# Shaping an antibody Fv against a bacterial YdhG-like protein

The surface covered by this antibody spans a stretch of helix, the loop that follows it, and several strands with their connecting turns. It belongs to a bacterial YdhG-like domain-containing protein.

Target sequence: MSTASPTIDEYLAKLPDASRMALRELLETIRATVPGMEERASRGVPFFRYRNRRVVGFGATARHLSFYIMEGEVLRTHAAELHGLDVSSTVIRFSSAKPLSRRLIRTLVLARIAEIDRALERSTSRSMSEKR

Starting design: VH: EVQLQQSGAELVKPGASVKLSCTASGFTITSNDVHWVKQRPEQGLEWIGRINPNLGLKKYDPKFQGKATITADTSSNAAYLQLSSLTSEDTAVYFCARAGDGPFYWGQGTLVTVSS VL: DIVLTQSPASLAVSLGQRATISCRASESVFEAFQDKLHWYQQKPGQPPKLLIYRADNLESGIPTRFSGSGSRTDFTLTINPVEADDVATYYCQQGGFSPSAFGGGTKLEIK

A model of the two together, with the target as the first chain:
């Protein structure tokens, strides 16, 4: 099983208790949804990679917790599931008092994985076509 | 380019209400948040609030709670700002702006003058 | 609420020289690999015009003599060289957190 990056553990350790607990639950849900993804941190942002593409990330500010999908169209294509949430084109914002449901997290992570798989399959098909 | 067309200048009496419009062209209003900003004569910019028509989220600065009501009409591709119980302190230019995840792109502004 | 403190409130600069405007945020505006801090120019009777977005990205159509720098809480707008057309008021803005906030503005004049 992929171990958590020391930088993700260090990130969580610096947070207030409520934020740390909420983001640890989010982290565990992501890990359970797609085991073995590469865990990274860059510029203080924890995130996951799958087949060398960014999947999701998360973090805390002084004002809220955040769940990121920085690439792809998942937040747009899943807008119905996001009704009433504080969402930008790349971020879902929430609080430790109102955590995102595990069902929603799983849905969004799997949708992003499917996006990555489709994109890479199109690339492979184009490459094979060009060899002819 | 971004095109937000705002309704024309208003001259209104104290105690009245006014409803300002902000119509989008070149994009669908549901793809962005629409923000409203107040600027009194020779003063700075004050954020009033925003609406996300697609997600049903509205947020206001607390100082405009009860003064301002922001709505949107997706069929006319427009957002609206209603100001109630007008006083001389409401005399200002009111801007709408669109923003996705980034900066504001502004409409031309609507002058509201409250005069007795 | 996040407070943006701009300095100076007014600035007089000779043509051809450098103007530097500071914006300090009471809390970090960094989220999802982006500093949500933007710079606008406003001339009398006009809406604000975007110059720099996300701290250091030059908006299309804006001259390269405008630049931005900084991260998290400390940001700078630089105009070099200053031209006559730059007489305006400049605002920083954080757009990532509600309520959004603007700095108090910096009025640039040619001396």
């Amino acid at each position: 099983m992929s171990t958590a990056s020391p930088t993700i553990d260090e990130y969580l350790a610096k947070l207030p208790d409520a934020s740390r607990m909420a983001l640890r639950e989010l982290l565990e849900t992501i890990r359970a949804t797609v085991p073995g993804m590469e865990e990274r941190a860059s510029r203080g942002v924890p995130f996951f990679r799958y087949r060398n593409r960014r999947v999701v990330g998360f973090g805390a500010t002084a004002r809220h917790l955040s769940f990121y999908i920085m690439e792809g169209e998942v937040l747009r294509t899943h807008a119905a599931e996001l009704h009433g949430l504080d969402v930008s084109s790349t971020v879902i914002r929430f609080s430790s008092a109102k955590p995102l449901s595990r069902r929603l997290i799983r849905t969004l992570v799997l949708a992003r994985i499917a996006e990555i798989d489709r994109a890479l399959e199109r690339s492979t098909s184009r490459s094979m076509s060009e060899k002819r | 380019e971004v095109q937000l067309q705002q309704s024309g200048a208003e001259l209104v009496k104290p105690g009245a209400s006014v409803k300002l419009s902000c119509t989008a062209s070149g994009f669908t209003i549901t793809s962005n948040d629409v923000h409203w900003v107040k600027q009194r004569p020779e003063q700075g910019l004050e954020w009033i609030g925003r609406i996300n028509p697609n997600l049903g989220l509205k947020k206001y600065d607390p100082k405009f709670q009860g003064k301002a009501t922001i709505t949107a009409d997706t069929s006319s591709n427009a957002a609206y700002l209603q100001l109630s119980s007008l006083t001389s302190e409401d005399t200002a230019v009111y801007f709408c702006a669109r923003a996705g995840d980034g900066p504001f792109y502004w409409g031309q502004g609507t002058l509201v003058t409250v005069s007795s | 609420d996040i407070v943006l403190t701009q300095s100076p409130a007014s600035l007089a600069v000779s043509l051809g020289q450098r103007a530097t405007i500071s914006c300090r945020a009471s809390e970090s505006v960094f989220e999802a690999f982006q500093d949500k801090l933007h710079w606008y120019q406003q001339k009398p009777g006009q809406p604000p015009k975007l110059l720099i977005y996300r701290a250091d990205n030059l908006e299309s159509g804006i001259p390269t003599r405008f630049s931005g720098s900084g991260s998290r809480t400390d940001f700078t707008l630089t105009i070099n060289p200053v031209e006559a057309d730059d007489v305006a008021t400049y605002y920083c803005q954080q757009g990532g957190f509600s309520p959004s906030a603007f700095g108090g503005g910096t009025k640039l004049e040619i001396k």

All structures and outcomes here are computed, not measured. Numbering is sequential along each chain. Binder residues are marked VH or VL, and unmarked residues belong to the target. Each mutant is made from the best design so far and compared with it.

## Mutant 1

Q: VH Gly56 in CDR-H2 grazes His83, and VL Ala32 in CDR-L1 rests on Tyr68. Does VH G56R with VL A32Y at least match the starting design?

A: No, its predicted binding falls short. The arginine packs on His83 and the tyrosine on Tyr68, Met70 and Thr90. However, backbone hydrogen bonds to Gly84 and Arg43 disappear, as does packing on Asp86, perhaps outweighing the gains.

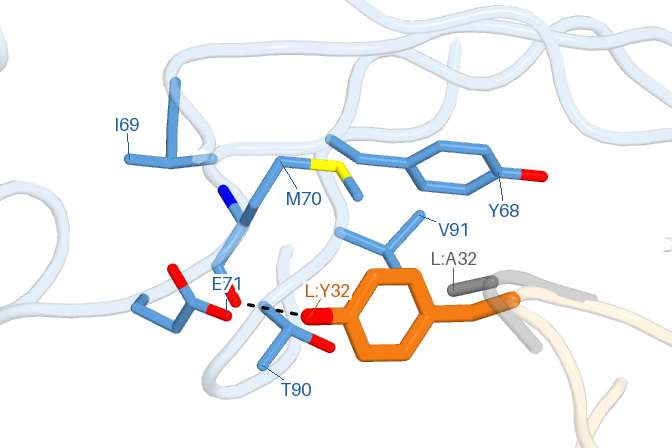
VL A32Y near Tyr68, Met70 and Thr90, with the old side chain gray, the new one orange and target residues blue. Here and below, any dashes link polar atoms that lie close in one sampled model; the text goes by what most predictions agree on, which may be fewer bonds.

## Mutant 2

Q: VH Leu55 packs on Leu82 and Val87 and forms a backbone hydrogen bond with Gly84, while VH Gly56 skims His83. Is VH L55Y with VH G56R an upgrade?

A: Yes, a predicted upgrade, and both mutations carry forward. The tyrosine keeps those contacts, reaches Leu75 and Ala79, and hydrogen-bonds to the Leu75 backbone. The arginine packs on His83. Fuller coverage of the hydrophobic helix face plausibly helps, though the pair shares the credit.

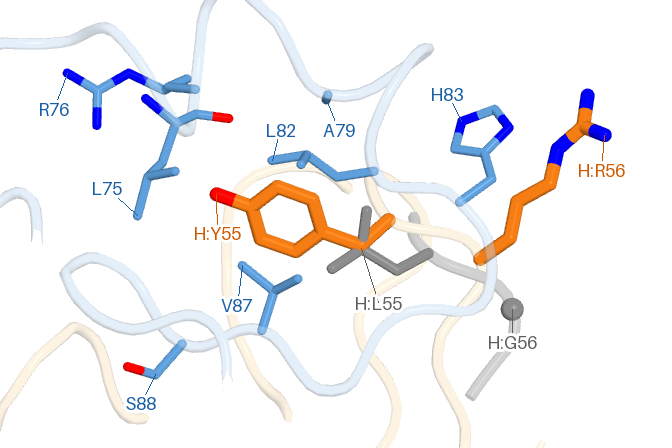
VH L55Y and G56R beside Leu75, Ala79, Leu82, His83 and Val87.

## Mutant 3

Q: VH Leu57 brushes Leu85, Asp86 and Val87, and VL Ala32 now contacts Tyr68 and Met70. What would you anticipate from VH L57Y with VL A32Y?

A: A predicted improvement, so both are kept. VH Tyr57 lies against Leu85 and Asp86. VL Tyr32 adds Thr90 packing and hydrogen bonds with Tyr68 and the Met70 backbone. Broader packing may outweigh the lost salt bridge between VH Lys59 and Asp86. A32Y also appears in mutant 1, so its companions seem to matter.

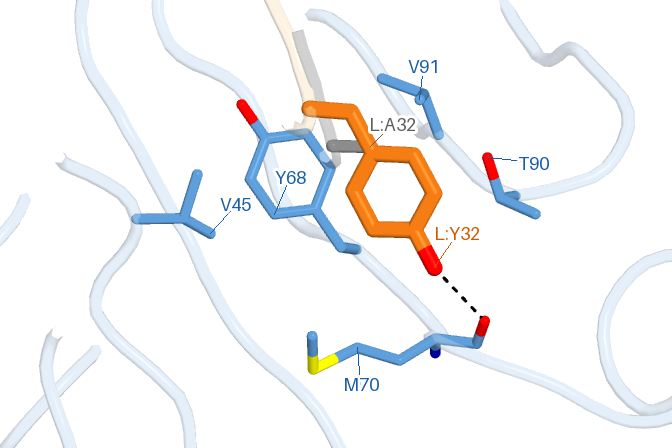
VL A32Y beside Tyr68, Met70 and Thr90.

## Mutant 4

Q: VL Phe30 only grazes Arg43, Val45 and Thr61, while VL Phe97 in CDR-L3 packs on Thr61, Arg63 and His64. Would you expect VL F30P with VL F97P to help engagement?

A: No, they are predicted to hinder it. VL Pro30 finds no lasting contact, and VL Pro97 lies against His64 and Arg93. Proline restricts the backbone, so either loop may be strained.

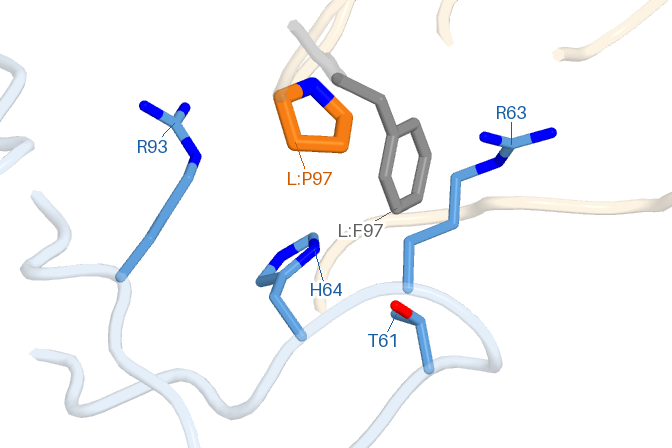
VL F97P near Thr61, Arg63, His64 and Arg93.

## Mutant 5

Q: VH Asp101 in CDR-H3 hydrogen-bonds to Ser88, Ser89 and Thr90. VL Phe33 packs on Ser42, Arg43, Val45, Phe47 and Met70. Any binding benefit from VH D101N with VL F33E?

A: None; the pair is a predicted liability. The asparagine bonds to Thr90 and Arg93 but releases both serines. The glutamate gains a Ser42 hydrogen bond and an Arg54 salt bridge but leaves Val45, Phe47 and Met70. The new polar contacts probably cannot repay those losses.

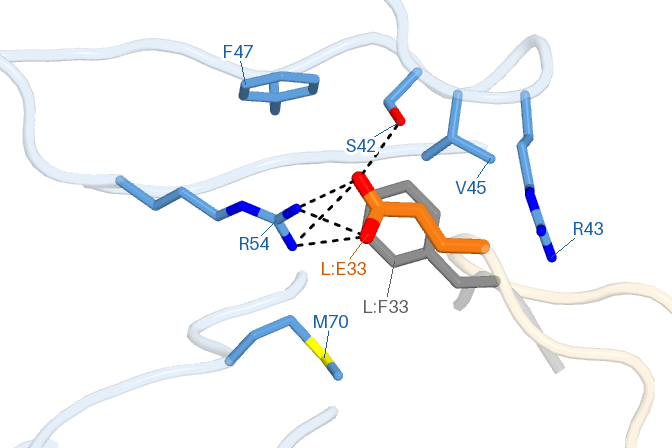
VL F33E among Ser42, Arg43, Val45, Phe47, Arg54 and Met70.

## Mutant 6

Q: VL Glu31 hydrogen-bonds to His64 and Ser66, packs on Tyr68 and pairs with Arg93. VL Phe33 covers the patch around Phe47. Is VL E31L with VL F33Y a gain or a loss?

A: Seemingly a large loss in predicted binding. Leucine cannot make the glutamate's polar bonds and hardly reaches Thr61 and Tyr68. The tyrosine bonds to Ser42 but loses Met70. Either change could be responsible.

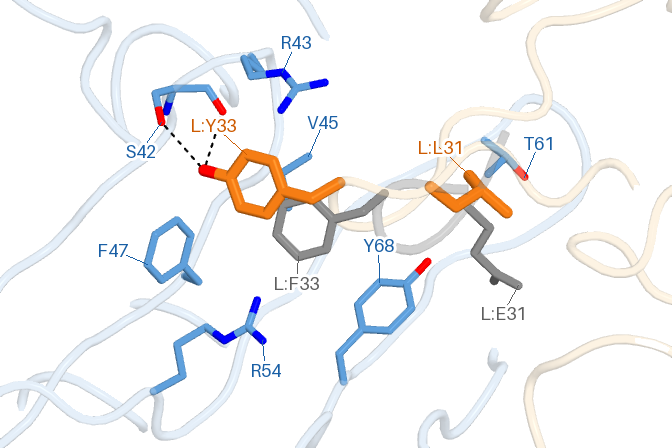
VL F33Y and E31L near Ser42, Val45, Phe47, Thr61 and Tyr68.

## Mutant 7

Q: VH Tyr57 packs on Leu85 and Asp86. VL Tyr32 packs on Tyr68, Met70 and Thr90, hydrogen-bonding with the first two. Does VH Y57F with VL Y32F at least match the best design so far?

A: Yes, it roughly matches in the prediction, but is not adopted. Both rings keep their packing, while the VL 32 hydrogen bonds vanish. Neither hydroxyl appears essential.

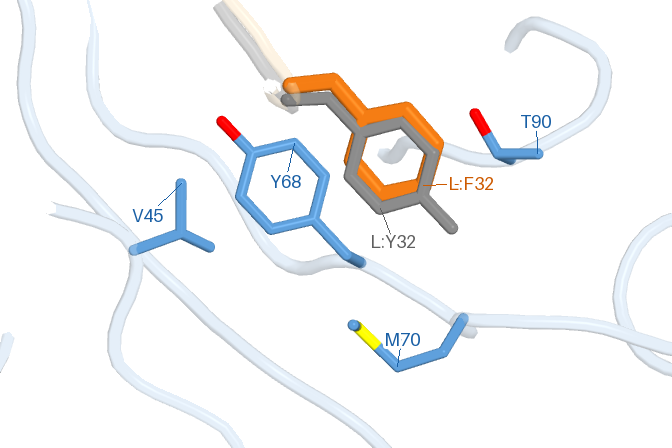
VL Y32F beside Tyr68, Met70 and Thr90.

## Mutant 8

Q: VH Tyr55 spans Leu75, Ala79, Leu82 and Val87, and VL Tyr32 sits on Tyr68, Met70 and Thr90. Is VH Y55L with VL Y32F an upgrade?

A: No, a steep predicted downgrade. The phenylalanine packs as before, but the leucine loses both the packing and the hydrogen bond at Leu75. Since mutant 7 tolerates Y32F, the shorter reach at VH 55 is the likelier cause.

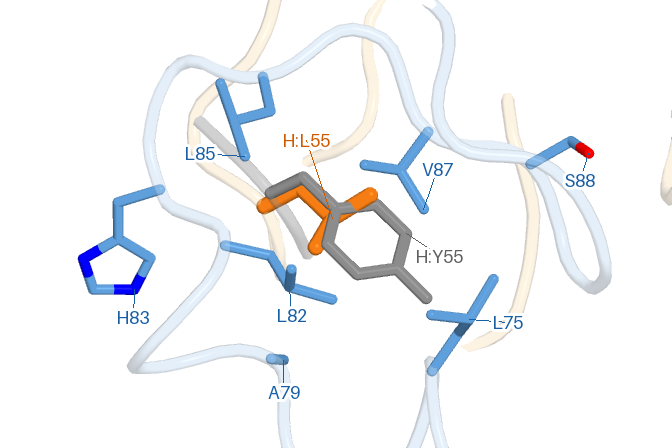
VH Y55L near Leu75, Ala79, Leu82 and Val87.

## Mutant 9

Q: VH Tyr55 reaches along the helix to Leu75, and VH Tyr57 rests on Leu85 and Asp86. What would you anticipate from VH Y55V with VH Y57H?

A: A sharp predicted decline. Valine keeps Ala79 and Leu82 but misses Leu75 and Val87. Histidine retains the loop packing and adds Gly84, and VH Lys59 regains its Asp86 salt bridge. The uncovered hydrophobic surface probably dominates.

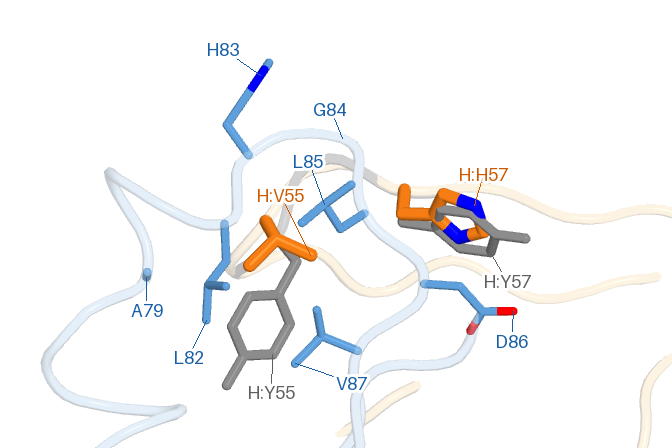
VH Y55V and Y57H beside Ala79, Leu82, Gly84, Leu85 and Asp86.

## Mutant 10

Q: VL Tyr32 contacts Tyr68, Met70 and Thr90, while the backbone of VL Gly96 hydrogen-bonds to Arg93. Would you expect VL Y32F with VL G96L to help engagement?

A: No, predicted engagement is about unchanged, and neither mutation is kept. The phenylalanine trades Thr90 for Val45 and sheds its hydrogen bonds. The leucine swaps the Arg93 bond for packing on His64. These exchanges may roughly cancel.

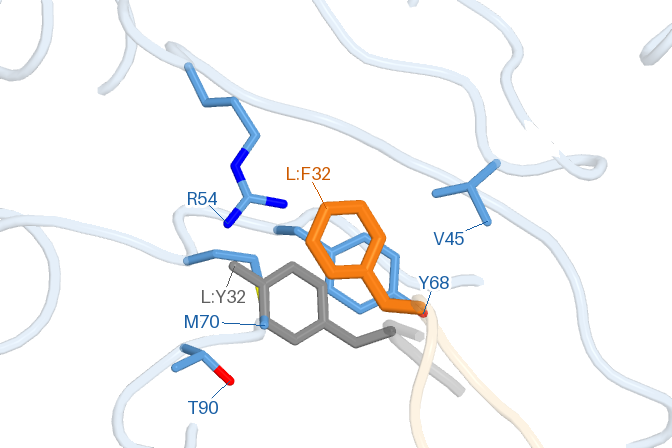
VL Y32F near Val45, Tyr68, Met70 and Thr90.

## Mutant 11

Q: VH Tyr55 bonds to the backbones of Leu75 and Gly84, and VL Phe97 packs on Thr61, Arg63 and His64. Any binding benefit from VH Y55I with VL F97L?

A: None; it is a major predicted liability. Isoleucine still packs on Ala79, Leu82 and Val87 but loses Leu75 and the Gly84 bond. The leucine only skims Thr61 and His64. Mutants 8 and 9 suggest that losing VH Tyr55 is the main cost.

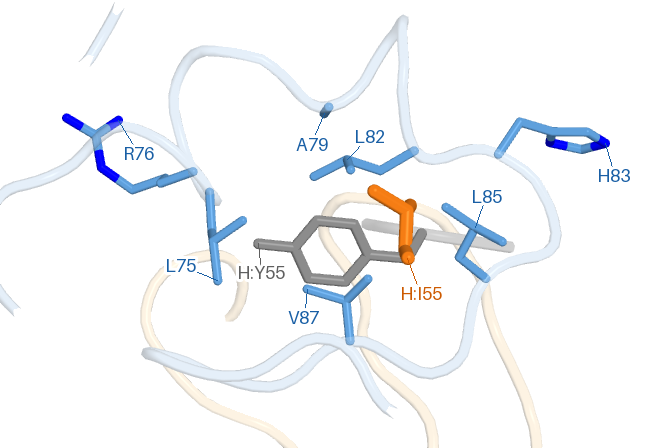
VH Y55I near Leu75, Ala79, Leu82 and Val87.

## Mutant 12

Q: VH Asp101 hydrogen-bonds along Ser88, Ser89 and Thr90, and VL Tyr32 lies on Tyr68, Met70 and Thr90. Is VH D101K with VL Y32F a gain or a loss?

A: Seemingly a loss in predicted binding. Lysine merely grazes Ser89, and phenylalanine keeps only its Tyr68 and Met70 packing. Y32F is tolerated in mutants 7 and 10, which implicates the lysine: it cannot accept hydrogen bonds as a carboxylate does.

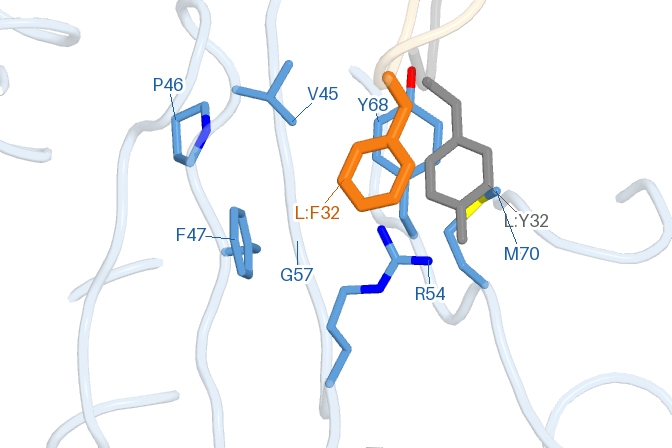
VL Y32F near Val45, Tyr68 and Met70.

## Mutant 13

Q: VH Arg50 forms a salt bridge with Asp86, though it sits near the like-charged Arg93. VL Phe33 covers Ser42, Arg43, Val45, Phe47 and Met70. Does VH R50P with VL F33L at least match the best design so far?

A: No, it is predicted to fall far short. Proline makes no stable contact, and leucine retains only Arg43 and Val45. The missing salt bridge, reduced packing and possible backbone distortion could all contribute.

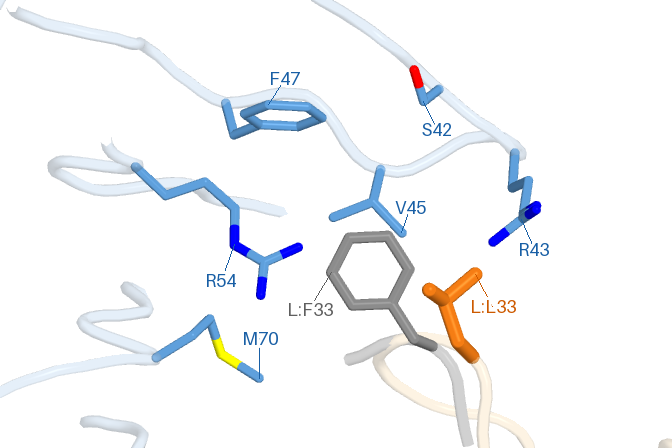
VL F33L near Arg43, Val45, Phe47 and Met70.

## Mutant 14

Q: VH Asn54 lightly touches Arg76, Ala79 and His83, and VL Phe97 packs on Thr61, Arg63 and His64. Is VH N54L with VL F97S an upgrade?

A: Yes, a predicted upgrade, and both carry forward. Leucine settles on Ala79, while serine keeps only Arg63. VL Glu31 loses its Arg93 salt bridge but gains Thr61 packing and a Tyr68 hydrogen bond. Extra hydrophobic contact on the helix or more room for the glutamate may explain the gain.

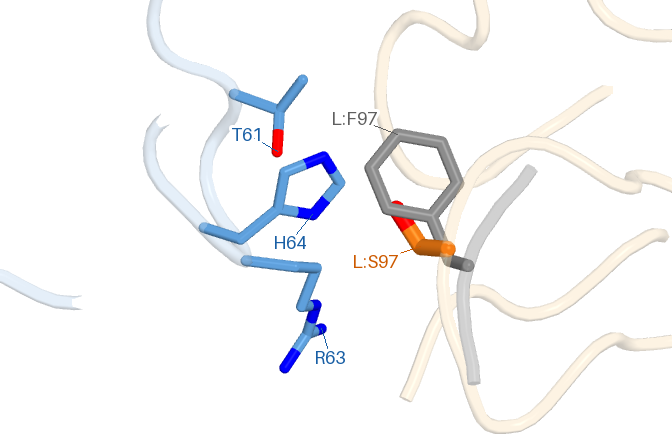
VL F97S near Thr61, Arg63 and His64.

## Mutant 15

Q: VH Tyr55 still reaches Leu75, and VL Tyr32 packs on Tyr68, Met70 and Thr90. What would you anticipate from VH Y55L with VL Y32W?

A: A large predicted decline. Tryptophan leaves Thr90 but spreads onto Val45, Phe47, Arg54 and Gly57. Leucine loses Leu75 and the Gly84 bond. The broader ring apparently cannot make up for losing VH Tyr55, and its own effect remains unclear.

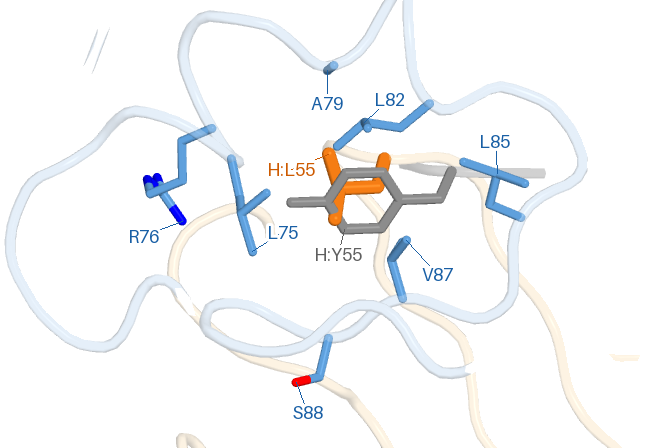
VH Y55L near Leu75, Ala79, Leu82 and Val87.

## Mutant 16

Q: VH Tyr57 packs on Leu85 and Asp86, and VL Phe33 on Arg43, Val45, Phe47 and Met70. Would you expect VH Y57T with VL F33Y to help engagement?

A: No, they are predicted to hinder it badly. Threonine contacts Leu85 and bonds to its backbone but leaves Asp86. Tyrosine loses Phe47 and Met70, perhaps because its hydroxyl suits that nonpolar patch poorly. Neither mutation can be blamed alone.

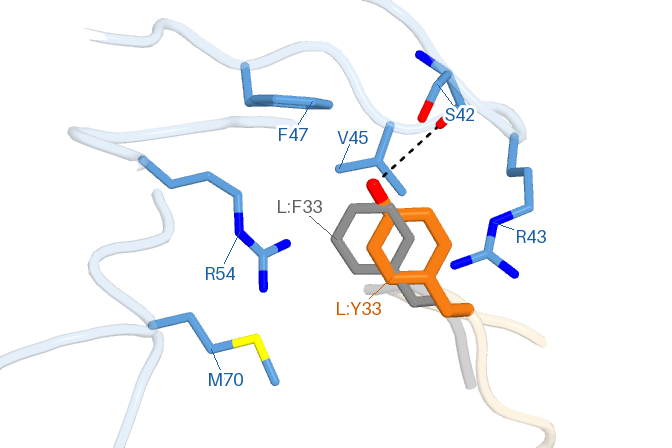
VL F33Y near Arg43, Val45, Phe47 and Met70.

## What the target wants

The overall best is mutant 14, carrying VH N54L, L55Y, G56R and L57Y with VL A32Y and F97S. Its interface is modelled with confidence, and its predicted binding is far better than the starting design's.

Final design: VH: EVQLQQSGAELVKPGASVKLSCTASGFTITSNDVHWVKQRPEQGLEWIGRINPLYRYKKYDPKFQGKATITADTSSNAAYLQLSSLTSEDTAVYFCARAGDGPFYWGQGTLVTVSS VL: DIVLTQSPASLAVSLGQRATISCRASESVFEYFQDKLHWYQQKPGQPPKLLIYRADNLESGIPTRFSGSGSRTDFTLTINPVEADDVATYYCQQGGSSPSAFGGGTKLEIK

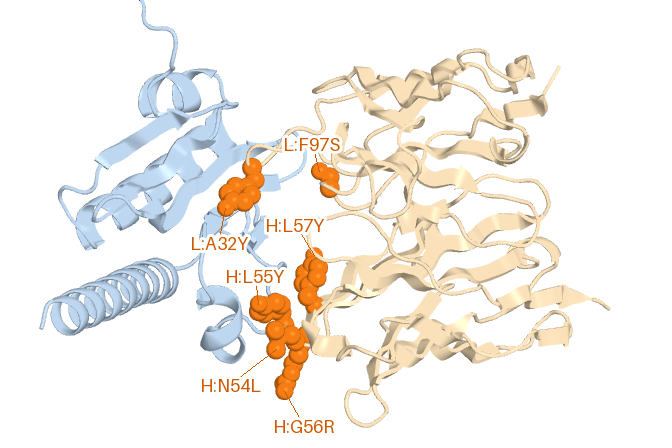
The final complex, with the target pale blue, the binder pale orange and side chains that differ from the start as orange spheres.

The predictions most clearly favor tyrosine at VH 55, long enough to reach Leu75 across the hydrophobic helix face. The best design flanks it with VH Leu54 on Ala79 and VH Arg56 on His83. Tyrosine or phenylalanine suits VH 57, over Leu85 and Asp86, and VL 32, over Tyr68 and Met70. Phenylalanine is favored at VL 33, against Val45, Phe47 and Met70, whereas VL 97 can be small.

The polar sites appear to want carboxylates: VH Asp101 for Ser88 through Thr90, and VL Glu31 for His64, Ser66 and Tyr68. VH Arg50 complements Asp86.

The predictions disfavor shorter aliphatic side chains at VH 55, replacing VL Phe33 or either carboxylate, and the prolines tried in the binding loops. Because every mutation comes paired with another, these preferences remain inferences.